How does a binder grip a surface where greasy side chains lie next to charges of both signs? That was the problem posed by this site on a PAAR repeat-containing protein from Burkholderia. Its strands presented leucine, methionine and valine, with serine, glutamate and arginine close by, and covering such a surface means taking water away from all of them.

The target sequence was: MSSAFIREGDTTSHGGRVLACTSTNIVFGKPLALEGDMVSCPKCGGVYPIVGVRVRSMTFGGRAVATDGDKTACGATLIASQGMATVEPTSGAGGSVGAGKSVVSQTIARACP

The starting nanobody was: EVQLVESGGGLVQPGRSLTLSCAASGFISIYEAMGWYRQAPGKQRELVALISRRYPDYADSVKGRFTISRDNAKNSIYLQMNSLRPEDTALYYCAKHTTTITGGTIETYTYWGQGTQVTVSS

Here is the predicted structure of the unmutated complex.
Amino acid sequence: MSSAFIREGDTTSHGGRVLACTSTNIVFGKPLALEGDMVSCPKCGGVYPIVGVRVRSMTFGGRAVATDGDKTACGATLIASQGMATVEPTSGAGGSVGAGKSVVSQTIARACP
Amino acid sequence: EVQLVESGGGLVQPGRSLTLSCAASGFISIYEAMGWYRQAPGKQRELVALISRRYPDYADSVKGRFTISRDNAKNSIYLQMNSLRPEDTALYYCAKHTTTITGGTIETYTYWGQGTQVTVSS
């Protein structure tokens, strides 16, 4: 199944937004998001990197592209605002499980709902 | 080491305005997120507003009343607070969020200012 690119300004299931993306790759006028790009989350009260990437077949600077359904460190799901620019995942059952780790301040008893 | 210095807090009556400023001691990349957080007595610190390149984001409780902006020439961000309410009373913190990638590990750090008090009361 192909997966739509996430871009700067796209929203999350928690009501946050993808902040400035470091990528130089433009998809319909907006930079595409990569693993590690910061995402706001007013619900969880902070900024959380993209960490739960599913598609690792396309990378820029060693960072995988973010696609629709990928996760942030607070557990929010990224929502693509377009469906025409997509990427195919690599073959293979597991793909890569979280290529990077996030170190954020957290209240252990207060995972974002 | 980055230092963040907030200013502009004070005591104001409901319905009035204040502008908070935060000066950073060093260069602030457009890829770094800057923001304002607040903590009222007995409550958790909460996000108020964030800005990076051009997409500000706001807590629902302040949308339409508060505006975050940045001045890259002065390495500063601002929070314009209009139509202040007693519920806005809190210690307001400037924050800088940055991400580094070291050996394939993504690390996100938050740097905090000391805070500036805003008190809204009649």

Nothing here was measured at the bench; both the structures and the effects on binding were computed. Each candidate carried one or more swaps on the parent, meaning the best design up to that point. Residues are numbered sequentially along each chain, not by an antibody scheme.

## Candidate 1: positions 30 and 97

I30L+H97F, in CDR1 and CDR3, was predicted to be deleterious. In the parent, Ile30 only grazed target Ala20, while His97 rested against target Val47. The candidate could not be placed reliably on the target. Position 97 had more contact to lose, but either swap could have been responsible.

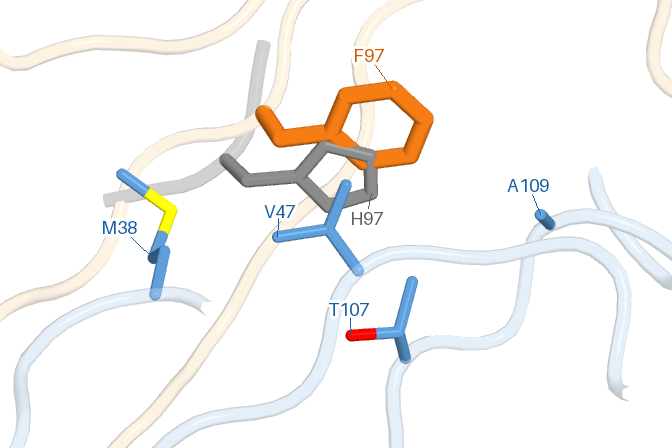
H97F is shown near target Met38 and Val47, with the old side chain gray, the new one orange and target residues blue. Throughout, dashed lines are the polar contacts of just the one model drawn; some don't hold up in repeat predictions, and the text doesn't count them.

## Candidate 2: positions 55 and 106

With Y55Q+I106E, predicted binding was weaker. Tyr55 in CDR2 had lain against target Glu8 and Gly9, and Ile106 in CDR3 against target Glu35, Gly36 and Pro49. No dependable pose emerged. A carboxylate beside Glu35 might have been repelled, although the pair could not establish that.

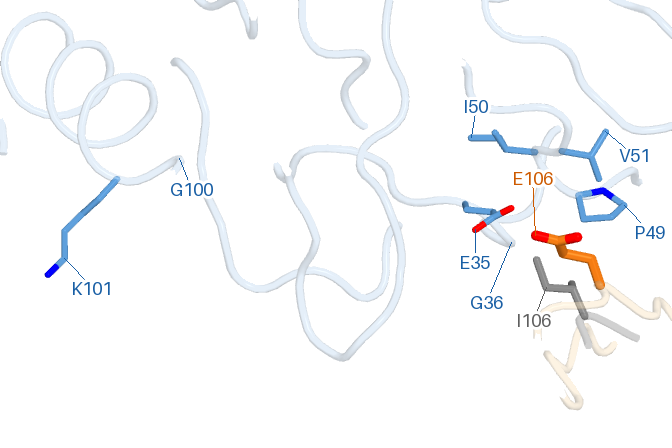
I106E is shown with target Glu35, Gly36, Pro49 and Val51.

## Candidate 3: positions 104 and 107

G104A+E107T, both in CDR3, was predicted to be neutral, so the parent stayed. Binder Ala104 lost glycine's faint contact with target Gly100, and binder position 107 shifted from target Val103 to Ser105. Contacts gained elsewhere brought no net benefit.

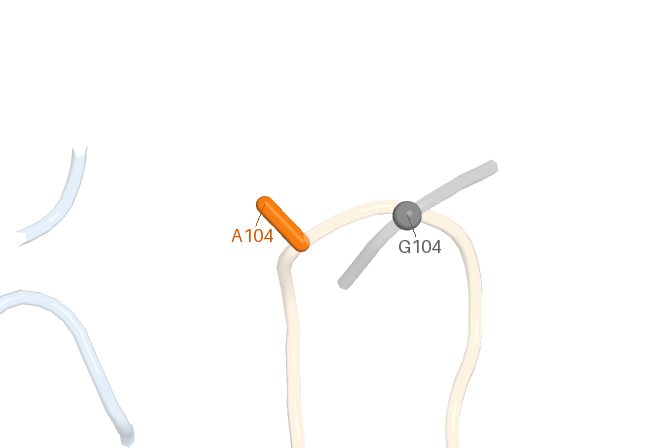
G104A is shown with no target residue near enough to draw.

## Candidate 4: positions 50 and 58

The CDR2 pair L50I+Y58W left predicted binding about the same and was not kept. Binder Ile50 retained target Val47 and exchanged Ser40 for Leu19, while Trp58, like the tyrosine, merely brushed target Pro42. Each swap preserved the character of its side chain, which may explain the tolerance.

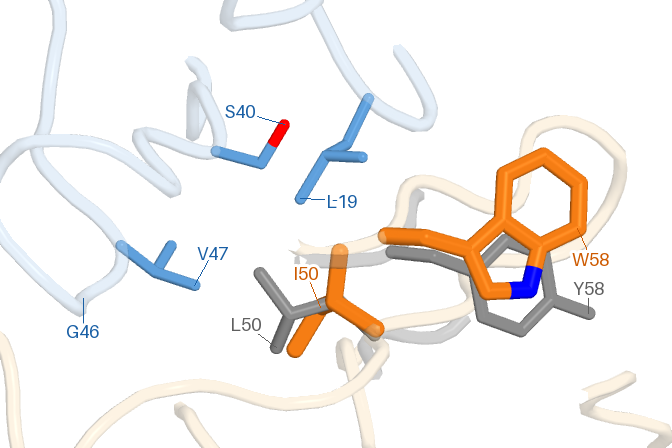
L50I+Y58W is shown with target Leu19, Ser40 and Val47.

## Candidate 5: position 101

I101V in CDR3 was neither favored nor disfavored by the calculation. Valine leaned on target Arg63 just as isoleucine had, so the extra carbon apparently added little. The starting design remained the parent.

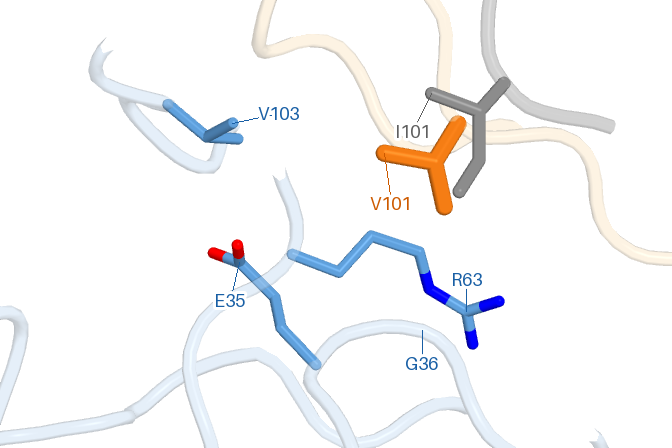
I101V is shown with target Glu35, Gly36 and Arg63.

## Candidate 6: positions 31 and 55

Y31I+Y55E was predicted to weaken binding. Tyr31 in CDR1 had covered target Ala20, Cys21 and Thr22, and binder Tyr55 had adjoined target Glu8. The new pose was uncertain, leaving two plausible costs: a lost aromatic surface, and one acid placed beside another.

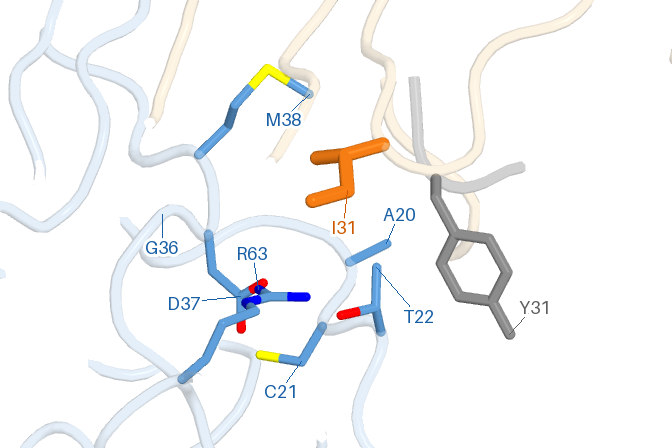
Y31I is laid onto the parent's pose near target Ala20, Cys21 and Thr22.

## Candidate 7: position 55

Y55V was predicted to strengthen binding, and this candidate became the parent. Where tyrosine had met target Glu8 and Gly9, valine met Glu8, Arg17 and Leu19. Its CDR2 neighbors adjusted too. Binder Leu50 reached Leu19, binder Ser52 moved its hydrogen bond from the backbone of target Ala20 to that of Leu19, and binder Arg53 let go of target Ala20 and Cys21. A compact nonpolar side chain seemingly allowed the loop to settle around Leu19.

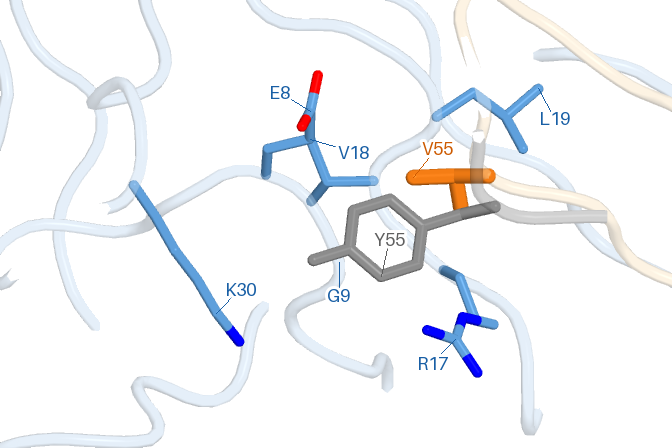
Y55V is shown with target Glu8, Gly9, Arg17 and Leu19.

## Candidate 8: position 55

V55E was predicted to be strongly deleterious. Valine had nestled among target Glu8, Arg17 and Leu19, whereas glutamate gave no trustworthy pose. Arg17 might look like a partner for an acid, but repulsion from Glu8 and the cost of burying charge against Leu19 probably outweighed any attraction.

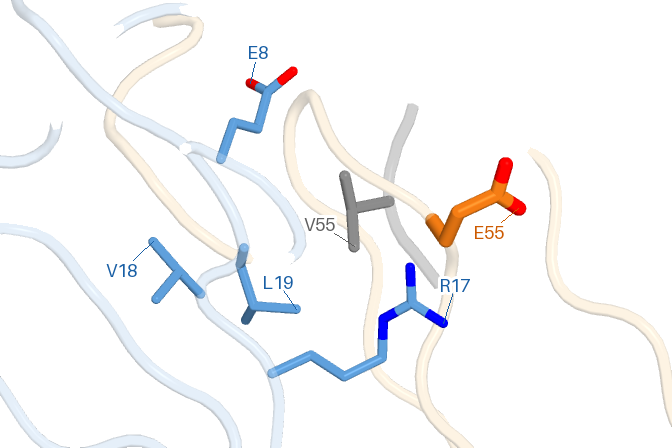
V55E is laid onto the parent's pose beside target Glu8, Arg17 and Leu19.

## Candidate 9: positions 57 and 97

For D57Y+H97L, predicted binding was much weaker. Asp57 in CDR2 had hydrogen-bonded to target Ser40 and touched Arg17 and Pro42, while binder His97 had met target Met38 and Val47. The complex could not be modelled with confidence. A bulky ring may have fitted poorly in the aspartate's polar niche, though the histidine's loss could also have mattered.

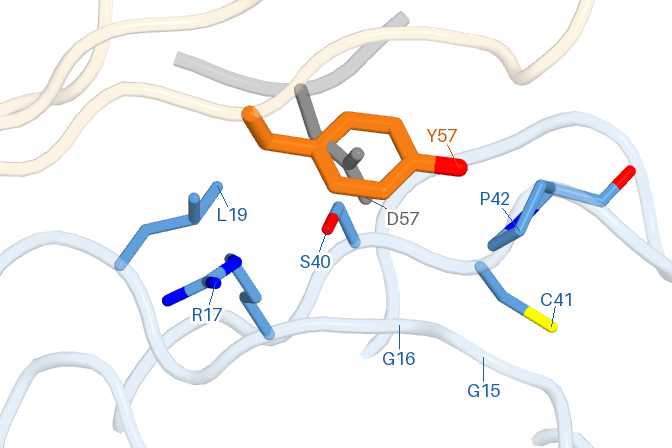
D57Y is shown with target Arg17, Ser40 and Pro42.

## Candidate 10: positions 57, 98 and 99

D57L+T98A+T99Y was heavily disfavored by the calculation, and its placement was unreliable. Leucine could not supply the aspartate's hydrogen bond to target Ser40. Both CDR3 threonines had only skimmed the target around Met38, but a large tyrosine might have crowded that spot. These effects could not be separated.

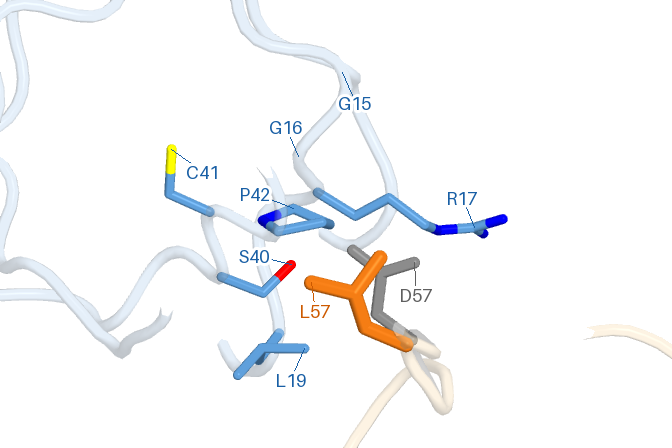
D57L is laid onto the parent's pose near target Arg17, Ser40 and Pro42.

## Candidate 11: position 55

V55F made predicted binding weaker. No convincing pose replaced valine's fit against target Glu8, Arg17 and Leu19. Phenylalanine and tyrosine had now both fared worse than valine, suggesting that size and shape mattered here as well as hydrophobicity.

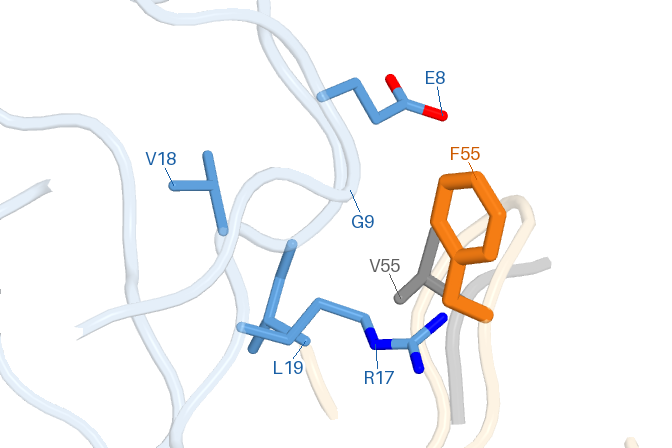
V55F is shown with target Glu8, Arg17 and Leu19.

## Candidate 12: positions 50 and 101

L50D+I101L was predicted to weaken binding greatly. Binder Leu50 had covered target Leu19, Ser40 and Val47, and binder Ile101 had touched target Arg63. With the new pose unresolved, the likelier explanation was a charge forced onto a largely nonpolar patch, although the milder swap at 101 was not tested alone.

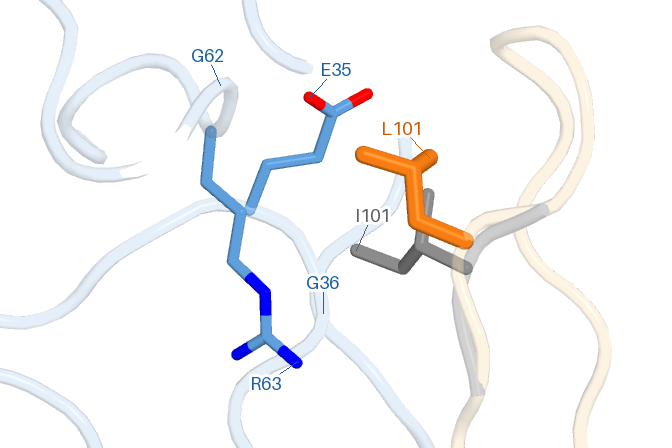
I101L is shown with target Glu35, Gly36 and Arg63.

## Candidate 13: position 33

A33P in CDR1 was predicted to be neutral and was not carried forward. Proline pressed against target Leu19 and Met38, which alanine had scarcely reached. The contacts did not explain why closer packing brought no gain.

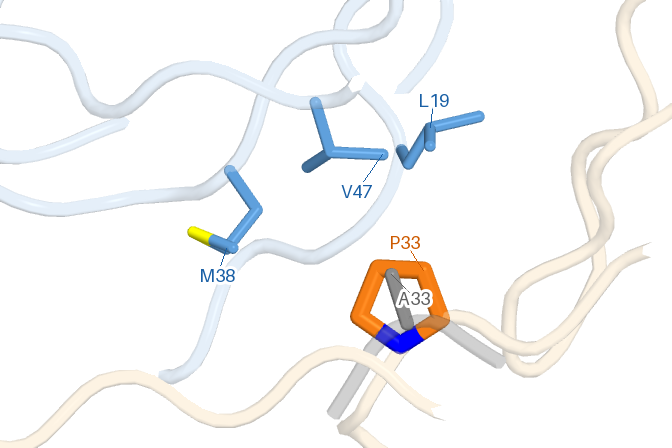
A33P is shown with target Leu19, Met38 and Val47.

## Candidate 14: positions 32 and 56

With E32D+P56T, predicted binding was much stronger, and both swaps entered the parent. In CDR1, Asp32 grazed target Met38, where glutamate had made no lasting contact. In CDR2, Thr56 brushed target Arg17, as proline had. Binder Leu47 gained target Pro42, and binder Ile106 lost target Pro49. Such small changes did not account for so large an effect. Replacing proline frees the backbone and restores an amide hydrogen, which may have helped CDR2, but neither swap was isolated.

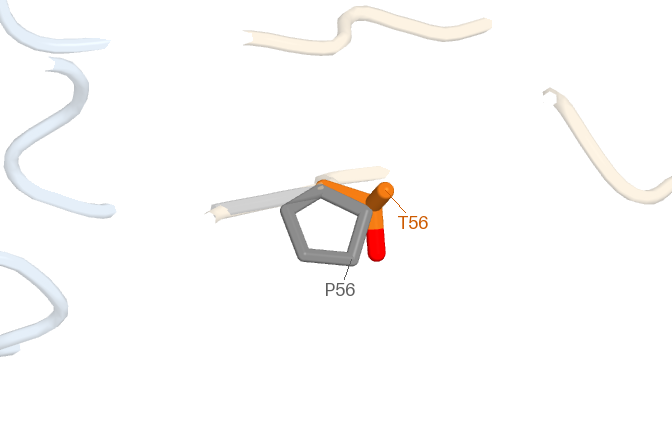
P56T is shown with no target residue close enough to draw.

## Candidate 15: positions 33, 104 and 107

A33V+G104T+E107H was predicted to be beneficial and became the parent. Binder Val33 sat against target Leu19 and Met38, firming up alanine's light touch. Neither new CDR3 residue held a steady contact, and the backbone hydrogen bond from binder Gly104 to target Val103 disappeared, as did the contact of binder Leu47 with target Pro42. Hydrophobic filling at 33 was a tempting explanation, but proline had reached the same residues without benefit, so the credit belonged to the trio.

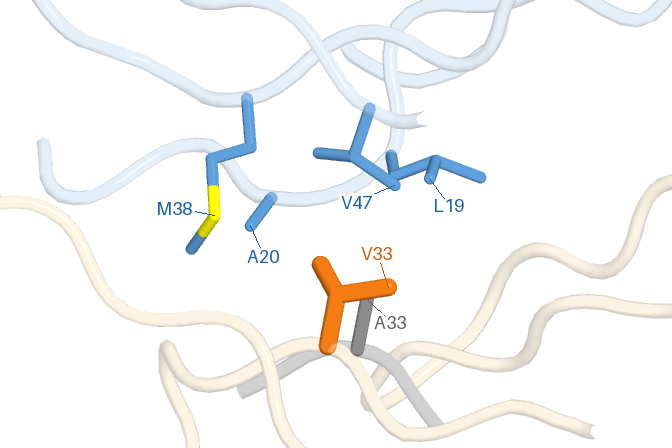
A33V is shown with target Leu19, Ala20, Met38 and Val47.

## Candidate 16: positions 55 and 57

V55I+D57R was strongly disfavored by the calculation, and the binder adopted a different pose. Its Ile55 now lay against target Cys44, Tyr48 and Cys74, instead of the patch around Leu19. Its Arg57 hydrogen-bonded to the backbone of target Ala73 and Cys74, and the bond to Ser40 was gone. Reversing the charge beside target Arg17 may have destabilized the original pose, perhaps along with the extra bulk at 55.

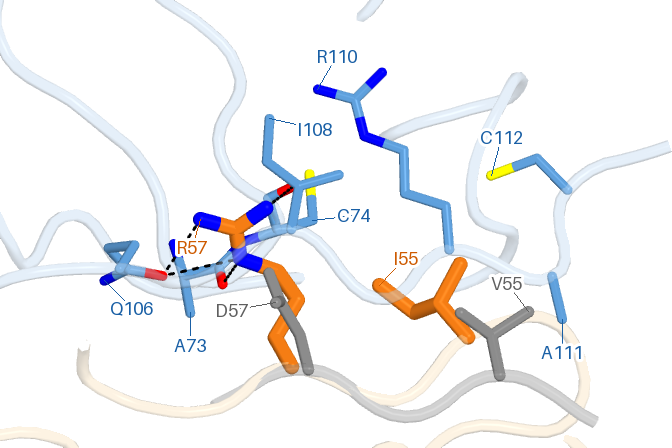
V55I+D57R is shown near target Ala73 and Cys74, with the old binder laid onto the new pose.

## Candidate 17: positions 33, 99 and 108

After V33P+T99A+T108P, predicted binding was far weaker. Binder Pro33 still met target Leu19 and Met38, but Ala99 hardly reached Met38, where threonine had packed, and Pro108 lost a slight contact with target Pro49. Thinner packing and proline's backbone constraints could both have contributed, though the contacts alone did not explain the size of the drop.

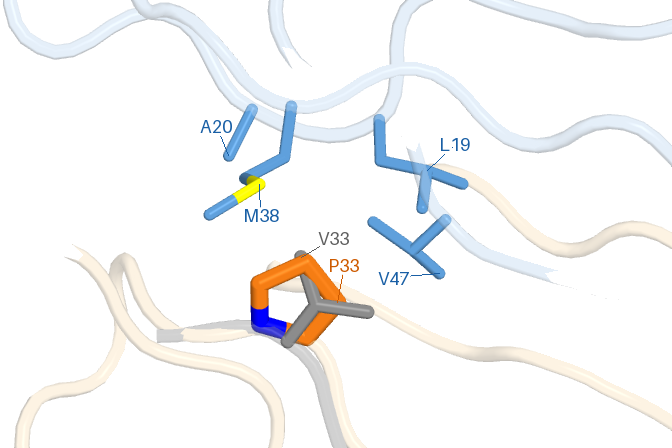
V33P is shown with target Leu19, Met38 and Val47.

## What the target asked of a binder

The best design overall was candidate 15, carrying E32D+A33V+Y55V+P56T+G104T+E107H. Its predicted binding was far stronger than that of the start, and its interface was modelled with confidence.

Its sequence was: EVQLVESGGGLVQPGRSLTLSCAASGFISIYDVMGWYRQAPGKQRELVALISRRVTDYADSVKGRFTISRDNAKNSIYLQMNSLRPEDTALYYCAKHTTTITGTTIHTYTYWGQGTQVTVSS

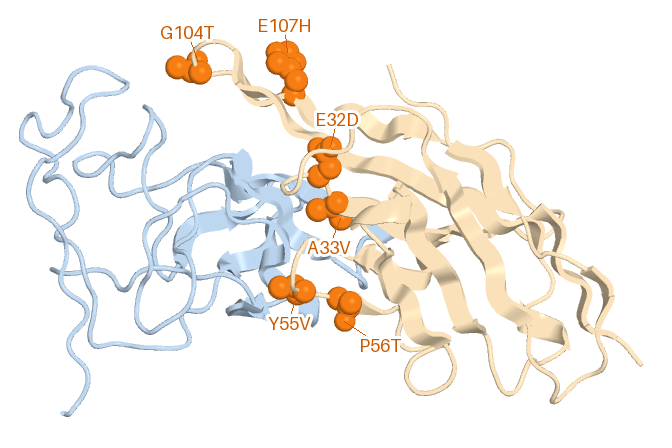
The whole final complex is shown with the target pale blue, the binder pale orange and the side chains that differ from the start as orange spheres.

The predictions favored a nonpolar center over target Leu19, Met38 and Val47, supplied by binder Val33, Leu50 and Val55 and flanked by His97 and Thr99. The clearest preference was at 55, where compact valine beat both aromatics and glutamate in single swaps. Position 50 appeared to need an aliphatic side chain, accepting leucine or isoleucine.

Around that center, the favored design matched polar groups. Binder Ser52 hydrogen-bonded to the backbone of target Leu19, the backbone of binder Thr56 to target Arg17, and binder Asp57 to target Ser40, while binder Arg54 formed a salt bridge with target Glu8. At the edges, binder Tyr31 covered target Cys21 and Thr22, binder Ile101 met target Arg63, and binder Ile106 lay on target Gly36, Pro49 and Val51.

The calculations argued against an acid or a ring at 55. Less directly, because these swaps came in combinations, they disfavored acids at 50 and 106 and the tested replacements of Tyr31, Asp57, His97 and Thr99. What they favored was modestly sized hydrophobic side chains around the target's Leu19, with a small acidic hydrogen-bond acceptor kept beside its Ser40 and Arg17.